A binder for this site has to cover a patch of exposed aromatic rings while also satisfying the polar groups among them and the charged side chains around them. The site belongs to a bacterial YdhG-like domain-containing protein, and the binder is a helical miniprotein of 84 residues. All structures here are computed rather than measured, as is every gain, loss or lack of change.

The target sequence is: MPKFTTIDEYVGHLPEASRNVAQAVRATIHGAAELVEAIRYDMPAFRSGNATVIYFAVWKRHVGLYPIYRGSDAFEARIAPFRAKTDTVQIPLDRPLPHDLIAEIVRSQMARLAGRTAP

The starting binder is: SEEEEKIDEAREEVVRIQIQGEALARKLGISDIPGMEALMEEIRRLWMRDKSIPPSKIREIVIASVMLVKKGLMTPAQLIKLLD

Structure prediction before any mutation:
């Protein structure tokens, strides 16, 4: 039986201090693209049709975003401070959430899915 | 604690491995075979039951499982049985 069936349930199981960050990431993703919520591997997933565009998870000291594929050189330069491994973005919890950057990441993932060039 | 942070690092790596396995199955045209989603979940549960398993071993199991299904050598249901 899965641990969570909705993102609301996922957020409700987070430490209280992390709930606002999770809701902010969730809202930022919805602001950037029209996506349907799901839970996969006990974490939030955001789908466009049959494709999962992005997952996120809240850890003790960061939010992870997955899978964040390589974009243009300009895009990579902007996300470089947060890039981890080849396909991960990790955003520290000890500073303000970079809402505009997260939205740009989502739009880059949507452009890759649609085959259009990222701005 | 340091121990909690190591478990979180391993859990995040296992999640990445699962997502990579999904992408591989989709690339190989087998993501719609009955039981593939359940198989991916069962491999994750293997790690959840025994967190001493290194994530690199989970990656080997994911890749091997996907390839066995692709080659028609095993079904997802047969693989789930082996992992249980």
């Amino acid at each position: 039986m899965p641990k969570f069936t909705t993102i609301d349930e996922y957020v409700g199981h987070l430490p209280e201090a992390s709930r606002n960050v999770a809701q902010a990431v969730r809202a930022t993703i919805h602001g950037a693209a029209e996506l349907v919520e799901a839970i996969r591997y006990d974490m939030p997933a955001f789908r466009s049709g049959n494709a999962t565009v992005i997952y996120f998870a809240v850890w003790k000291r960061h939010v992870g975003l997955y899978p964040i594929y390589r974009g243009s050189d300009a895009f990579e330069a902007r996300i470089a401070p947060f890039r981890a491994k080849t396909d991960t973005v990790q955003i520290p919890l000890d500073r303000p959430l970079p809402h505009d950057l997260i939205a740009e990441i989502v739009r880059s993932q949507m452009a890759r899915l649609a085959g259009r060039t990222a701005p | 604690s340091e121990e909690e942070e190591k478990i979180d690092e391993a859990r995040e790596e296992v999640v990445r491995i699962q997502i990579q396995g999904e992408a591989l199955a989709r690339k190989l045209g087998i993501s719609d075979i009955p039981g593939m989603e359940a198989l991916m979940e069962e491999i994750r549960r293997l790690w959840m039951r025994d967190k001493s398993i290194p994530p690199s071993k989970i990656r080997e199991i994911v890749i091997a499982s996907v390839m066995l299904v692709k080659k028609g050598l095993m079904t997802p249901a047969q693989l789930i049985k082996l992992l249980d």

The binder's first helix runs across the target's W59, Y66, Y55 and Y41, while its second helix lies against the target's R40, Y41 and D42. Each variant is compared with the template, the best design so far, which at first is the starting binder.

The first variant changes E to S at position 12, in the first helix. The glutamate lies against the target's W59, H62 and Y66 and hydrogen bonds to each of them and to Q90. Predicted affinity is far lower. Serine still touches W59 and bonds to Y66, but it is probably too short to span this polar cluster as the carboxylate does.

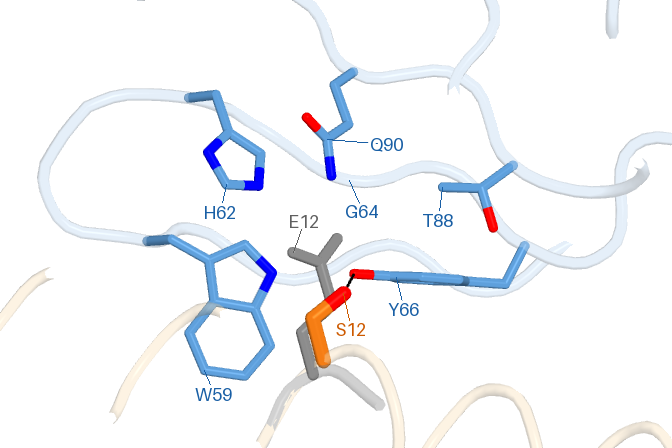
E to S at position 12, with the old side chain in gray, the new one in orange, and target residues including W59, H62, Y66 and Q90 in blue. The close-ups each come from a single predicted structure, whose polar contacts are dashed; some don't hold up in repeat predictions, and the text doesn't count them.

Next, E to Q at position 22 is paired with M to S at position 40. The binder's E22 forms a salt bridge with target R40 and hydrogen bonds to Y41 and Y55, and both it and the second helix's M40 rest against Y41. The calculation shows little change, so the template stays. Q22 keeps only the bond to Y41, and S40 hardly reaches that ring. The contacts do not explain why these losses cost so little.

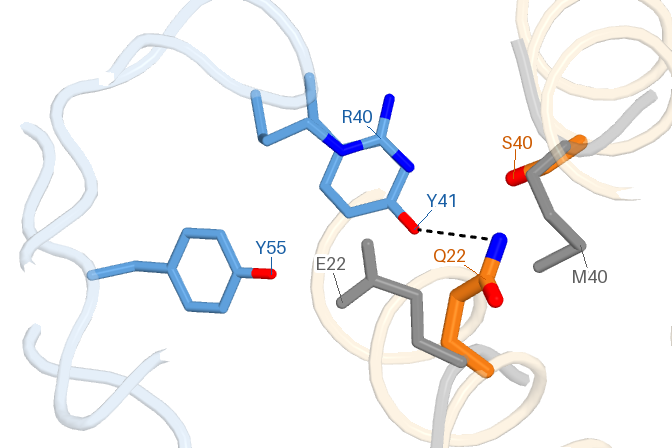
E to Q at position 22 and M to S at position 40, beside target R40, Y41 and Y55.

Another variant combines S to Q at position 1 with R to Y at position 16. S1 only grazes target K60, whereas R16, in the first helix, lies along target Y66 and K85, pairs with D87 and hydrogen bonds to T88. The combination is expected to hurt. Q1 has no lasting contact, Y16 merely leans on D87, and the binder's Q20 loses its bond to that aspartate. Leaving D87 without these polar partners is the likely cost, although the mutations are not tested separately.

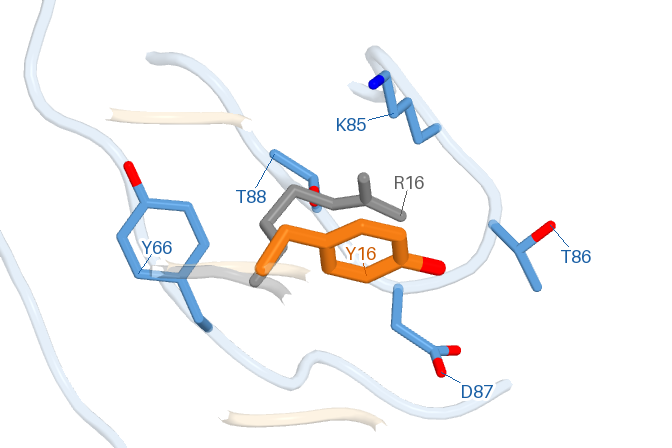
R to Y at position 16, with target Y66, K85, D87 and T88.

E to L at position 4 and R to K at position 26 alter opposite ends of the first helix, where neither original residue holds a steady contact with the target. Predicted affinity is about the same. L4 remains clear of the target and K26 only brushes its A51, which suggests that both sit outside the working interface.

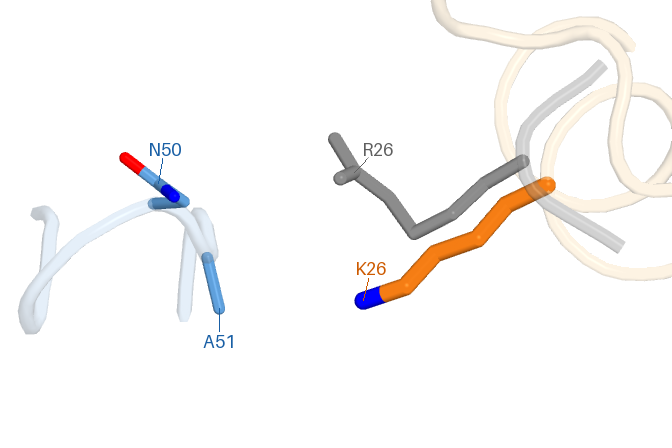
R to K at position 26, near target N50 and A51.

Changing R to S at position 26 removes the charge and most of the length of that same unengaged arginine. The computed effect is neutral. Serine finds no partner either, so there appears to be little to lose here.

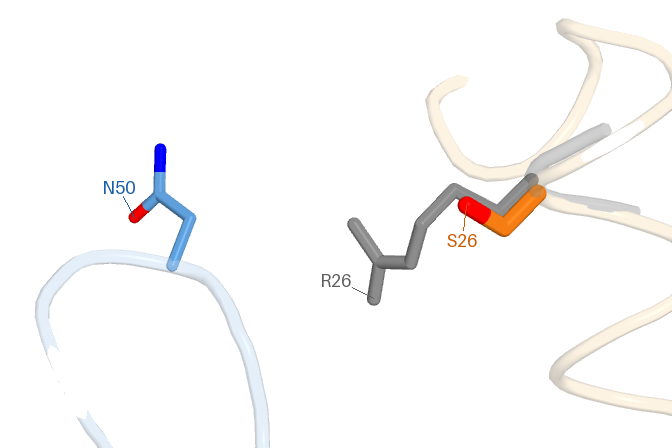
R to S at position 26, near target N50.

The mutation Q to R at position 18 replaces a first-helix glutamine that rests against target Y41. It is disfavored by the calculation. The arginine still touches Y41 and adds a hydrogen bond to its backbone, but the binder's E41 loses its own bond to that backbone and its salt bridge with target R40. The new contact seems to displace existing ones, which is a reason to inspect the neighbors of any mutation.

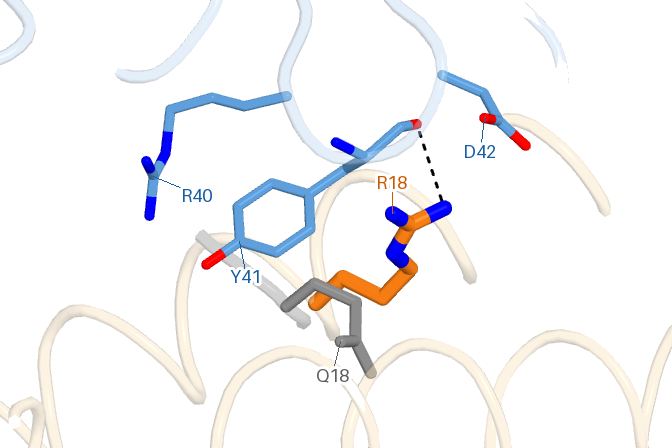
Q to R at position 18, with target R40, Y41 and D42.

In the second helix, E to K at position 37 reverses the charge of a residue that lies against target R40 and forms a salt bridge with it. Predicted affinity hardly moves. Lysine stays against R40 without the charge pairing. Salt bridges near solvent often contribute little, because water already stabilizes the separate charges, and that may apply here.

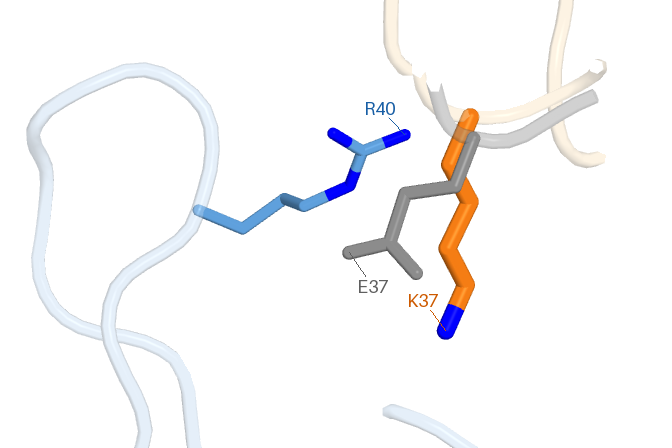
E to K at position 37, beside target R40.

I to S at position 19 comes together with E to F at position 41. In the first helix, I19 nestles among target M43, Y55, Y66 and P67, while in the second, E41 pairs with target R40, touches Y41 and bonds to its backbone. The calculation strongly disfavors this variant. S19 retains only Y55, and F41 makes just glancing contact with target M1 and D42. Lost hydrophobic burial and the lost backbone bond are both plausible causes, and their shares cannot be separated.

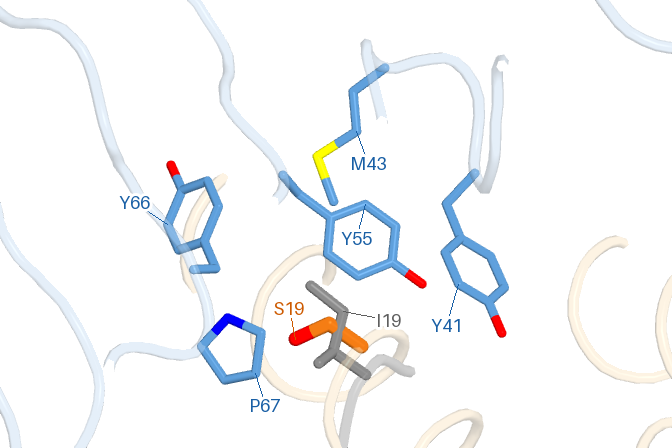
I to S at position 19, among target Y41, M43, Y55, Y66 and P67.

The next variant carries E to P at position 12 and R to E at position 26. E12 bonds to target W59, H62, Y66 and Q90, while R26 has no regular partner. Predicted affinity falls sharply. P12 touches only W59, E26 engages nothing, and the binder's E5, R16 and E22 each lose a polar contact. Proline is the likelier cause, since it removes the carboxylate and lacks the amide hydrogen that supports a helix. The starting binder remains the template.

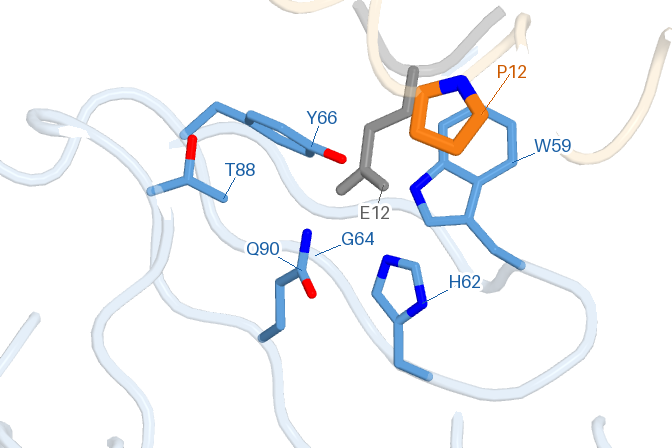
E to P at position 12, facing target W59, H62, Y66 and Q90.

D to E at position 8 and A to V at position 23 both enlarge side chains in the first helix. D8 sits against target W59, and A23 is just within reach of target Y69. Predicted affinity is higher, and this variant becomes the template. E8 keeps W59 and also reaches target K60, hydrogen bonding to its backbone, while V23 lightly brushes target P67 and Y69. The longer reach of glutamate offers a reasonable explanation, but valine's added nonpolar surface may contribute too.

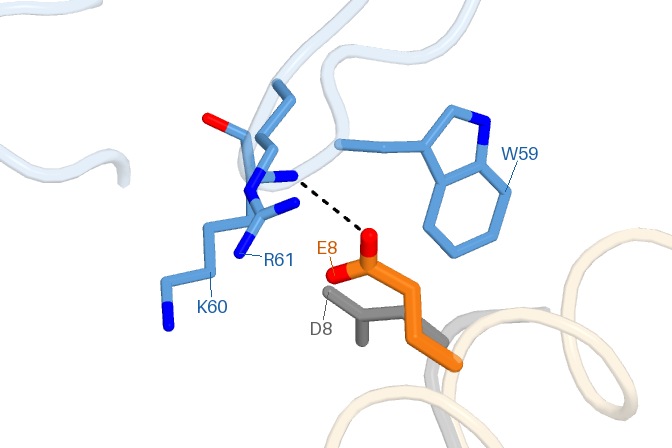
D to E at position 8, with target W59, K60 and R61.

On this template, L to K at position 68 changes a third-helix residue that makes no sustained contact with the target. The calculation is indifferent to it. Lysine makes none either, presumably because the position is too far from the site, and leucine is retained.

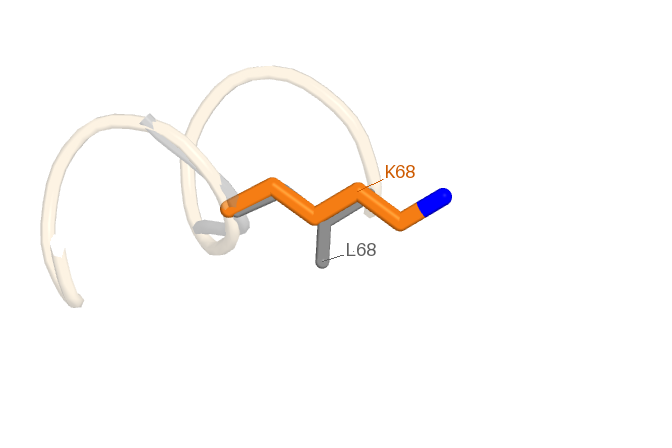
L to K at position 68, with no target residue close enough to be drawn.

I to M at position 19 is then combined with E to R at position 37. I19 now contacts target Y41 as well as M43, Y55, Y66 and P67, and E37 pairs with target R40. The result is a lower predicted affinity. M19 keeps the tyrosines but loses M43 and P67, while R37 puts a positive charge close to R40. Because lysine is tolerated at position 37, a poorer fit of flexible methionine in place of branched isoleucine seems the likelier cause, though repulsion cannot be excluded.

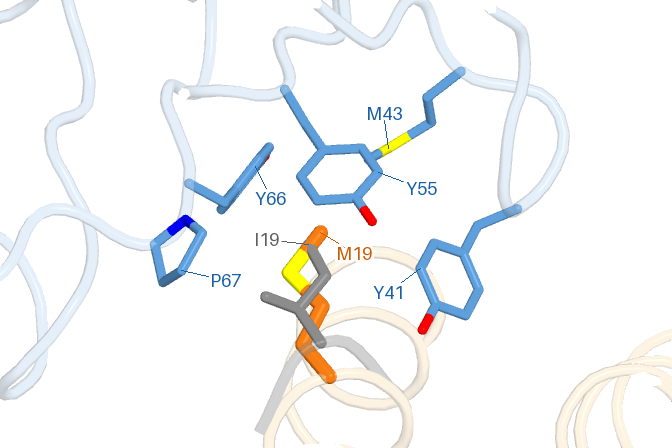
I to M at position 19, among target Y41, M43, Y55, Y66 and P67.

With E to F at position 12, an aromatic ring replaces the glutamate that, in this template, touches target W59 and bonds to H62, Y66 and Q90. This is expected to hurt greatly. Phenylalanine lies against W59 and Y66 but makes none of those hydrogen bonds, and the binder's E8 loses its bond to target K60. Taken with serine and proline, the result suggests that this aromatic pocket needs a hydrogen-bonding group with enough reach, and that bulk is no substitute.

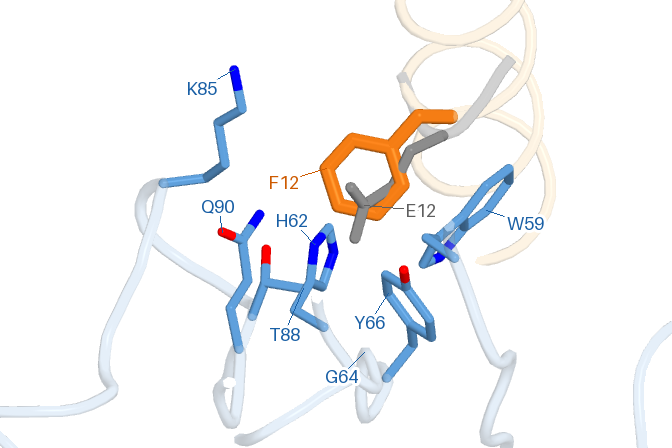
E to F at position 12, facing target W59, H62, Y66 and Q90.

E to D at position 37 shortens the acidic side chain that lies along target R40 and pairs with it. No appreciable change in affinity is predicted. Aspartate preserves the salt bridge and gives up the packing, again suggesting a permissive position.

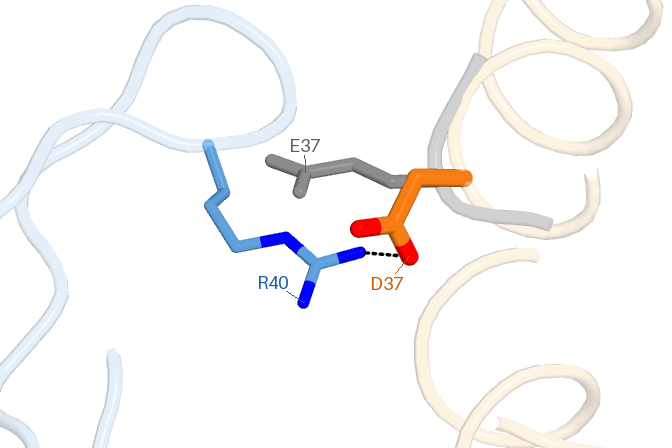
E to D at position 37, beside target R40.

A further variant joins Q to D at position 20 with R to K at position 26, both in the first helix. Q20 hydrogen bonds to target D87, and in this template R26 rests on target A51. The pair is disfavored by the calculation. D20 sets a negative charge beside D87, while K26 bonds to the backbone of target N50 but approaches the positive R47. Either repulsion could matter, though the earlier neutral variant containing K26 points toward D20.

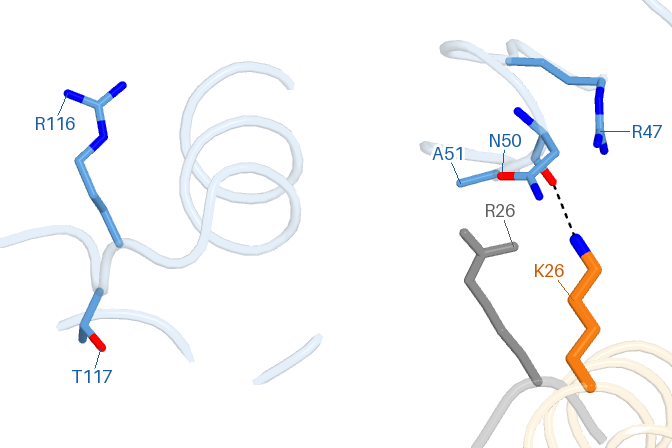
R to K at position 26, near target R47, N50 and A51.

The mutation M to F at position 40 replaces the second-helix methionine that leans on target Y41. The calculation favors it, and F40 joins E8 and V23 in the template. Phenylalanine contacts the same tyrosine, the binder's E22 settles against that ring too, and V23 closes on target P67 and Y69, although I19 loses target M43. A rigid ring probably covers Y41 better than methionine does. The neutral variant containing S40 thus carries a lesson: a position that tolerates a smaller residue may still have room to improve.

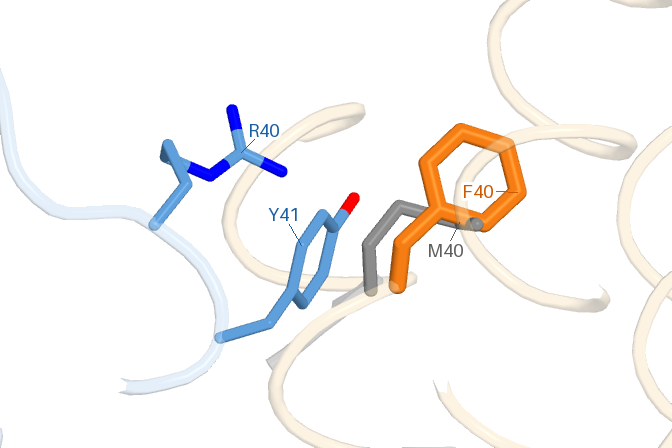
M to F at position 40, with target R40 and Y41.

One helical turn along, R to Y at position 44 replaces an arginine that touches target Y41 and D42 and forms a salt bridge with the latter. This mutation is expected to help, and it is carried into the template. Tyrosine stays against both residues and hydrogen bonds to D42 and to the backbone of Y41. These bonds, together with the ring's packing, apparently outweigh the lost salt bridge. Unlike arginine at position 18, it leaves the binder's E41 bonded to that same backbone.

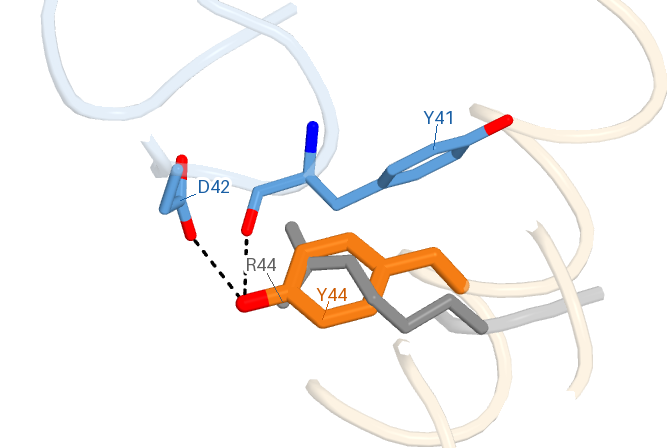
R to Y at position 44, with target Y41 and D42.

R to Q at position 11 is paired with E to P at position 37. R11, in the first helix, lies on target W59. E37 now pairs with target R47, touches R40 and bonds to R40 through its own backbone. Predicted affinity is essentially unchanged, and neither mutation is kept. Q11 still covers W59 and P37 retains the backbone bond, so the useful contacts at these positions may not depend on charge.

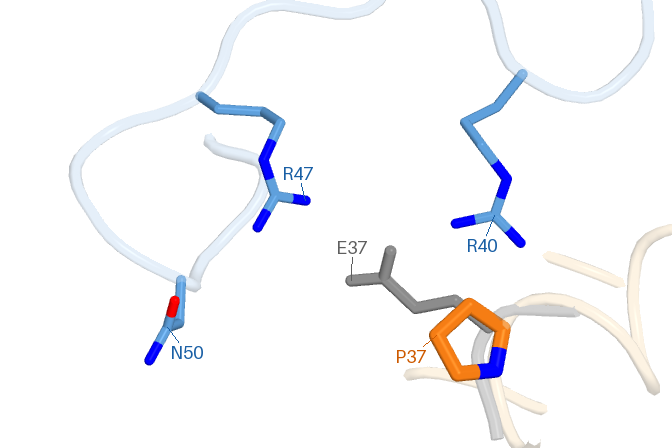
E to P at position 37, near target R40, R47 and N50.

The best design overall carries D to E at position 8, A to V at position 23, M to F at position 40 and R to Y at position 44. Its predicted affinity is far higher than that of the starting binder, and its interface is modelled with confidence.

Its sequence is: SEEEEKIEEAREEVVRIQIQGEVLARKLGISDIPGMEALFEEIYRLWMRDKSIPPSKIREIVIASVMLVKKGLMTPAQLIKLLD

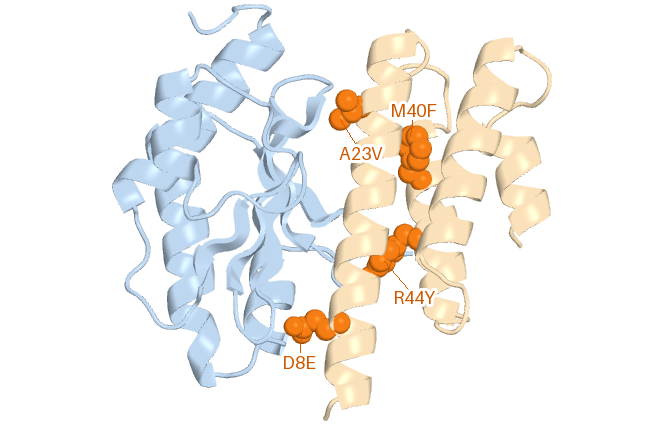
The whole final complex, with the target in pale blue, the binder in pale orange and the side chains that differ from the start as orange spheres.

Against this target, the predictions favor a first helix anchored by glutamate at position 12, bonded into the target's W59, H62, Y66 and Q90 cluster, and by isoleucine at position 19, seated among its tyrosines and P67. Variants with paired mutations also support arginine at 16 and glutamine at 20 as partners for target D87, and glutamate at 8 together with valine at 23 toward the ends of the site. On the second helix, the calculation prefers aromatic side chains around target Y41: phenylalanine at 40, and at 44 a tyrosine that can also bond to target D42. Binder positions 26 and 37 appear to accept varied side chains.

The predictions argue against small or nonpolar replacements at position 12 and against arginine at 18. Less directly, they also argue against serine or methionine at 19, an acidic residue facing target D87, and changes that break the bond between the binder's E41 and the backbone of target Y41.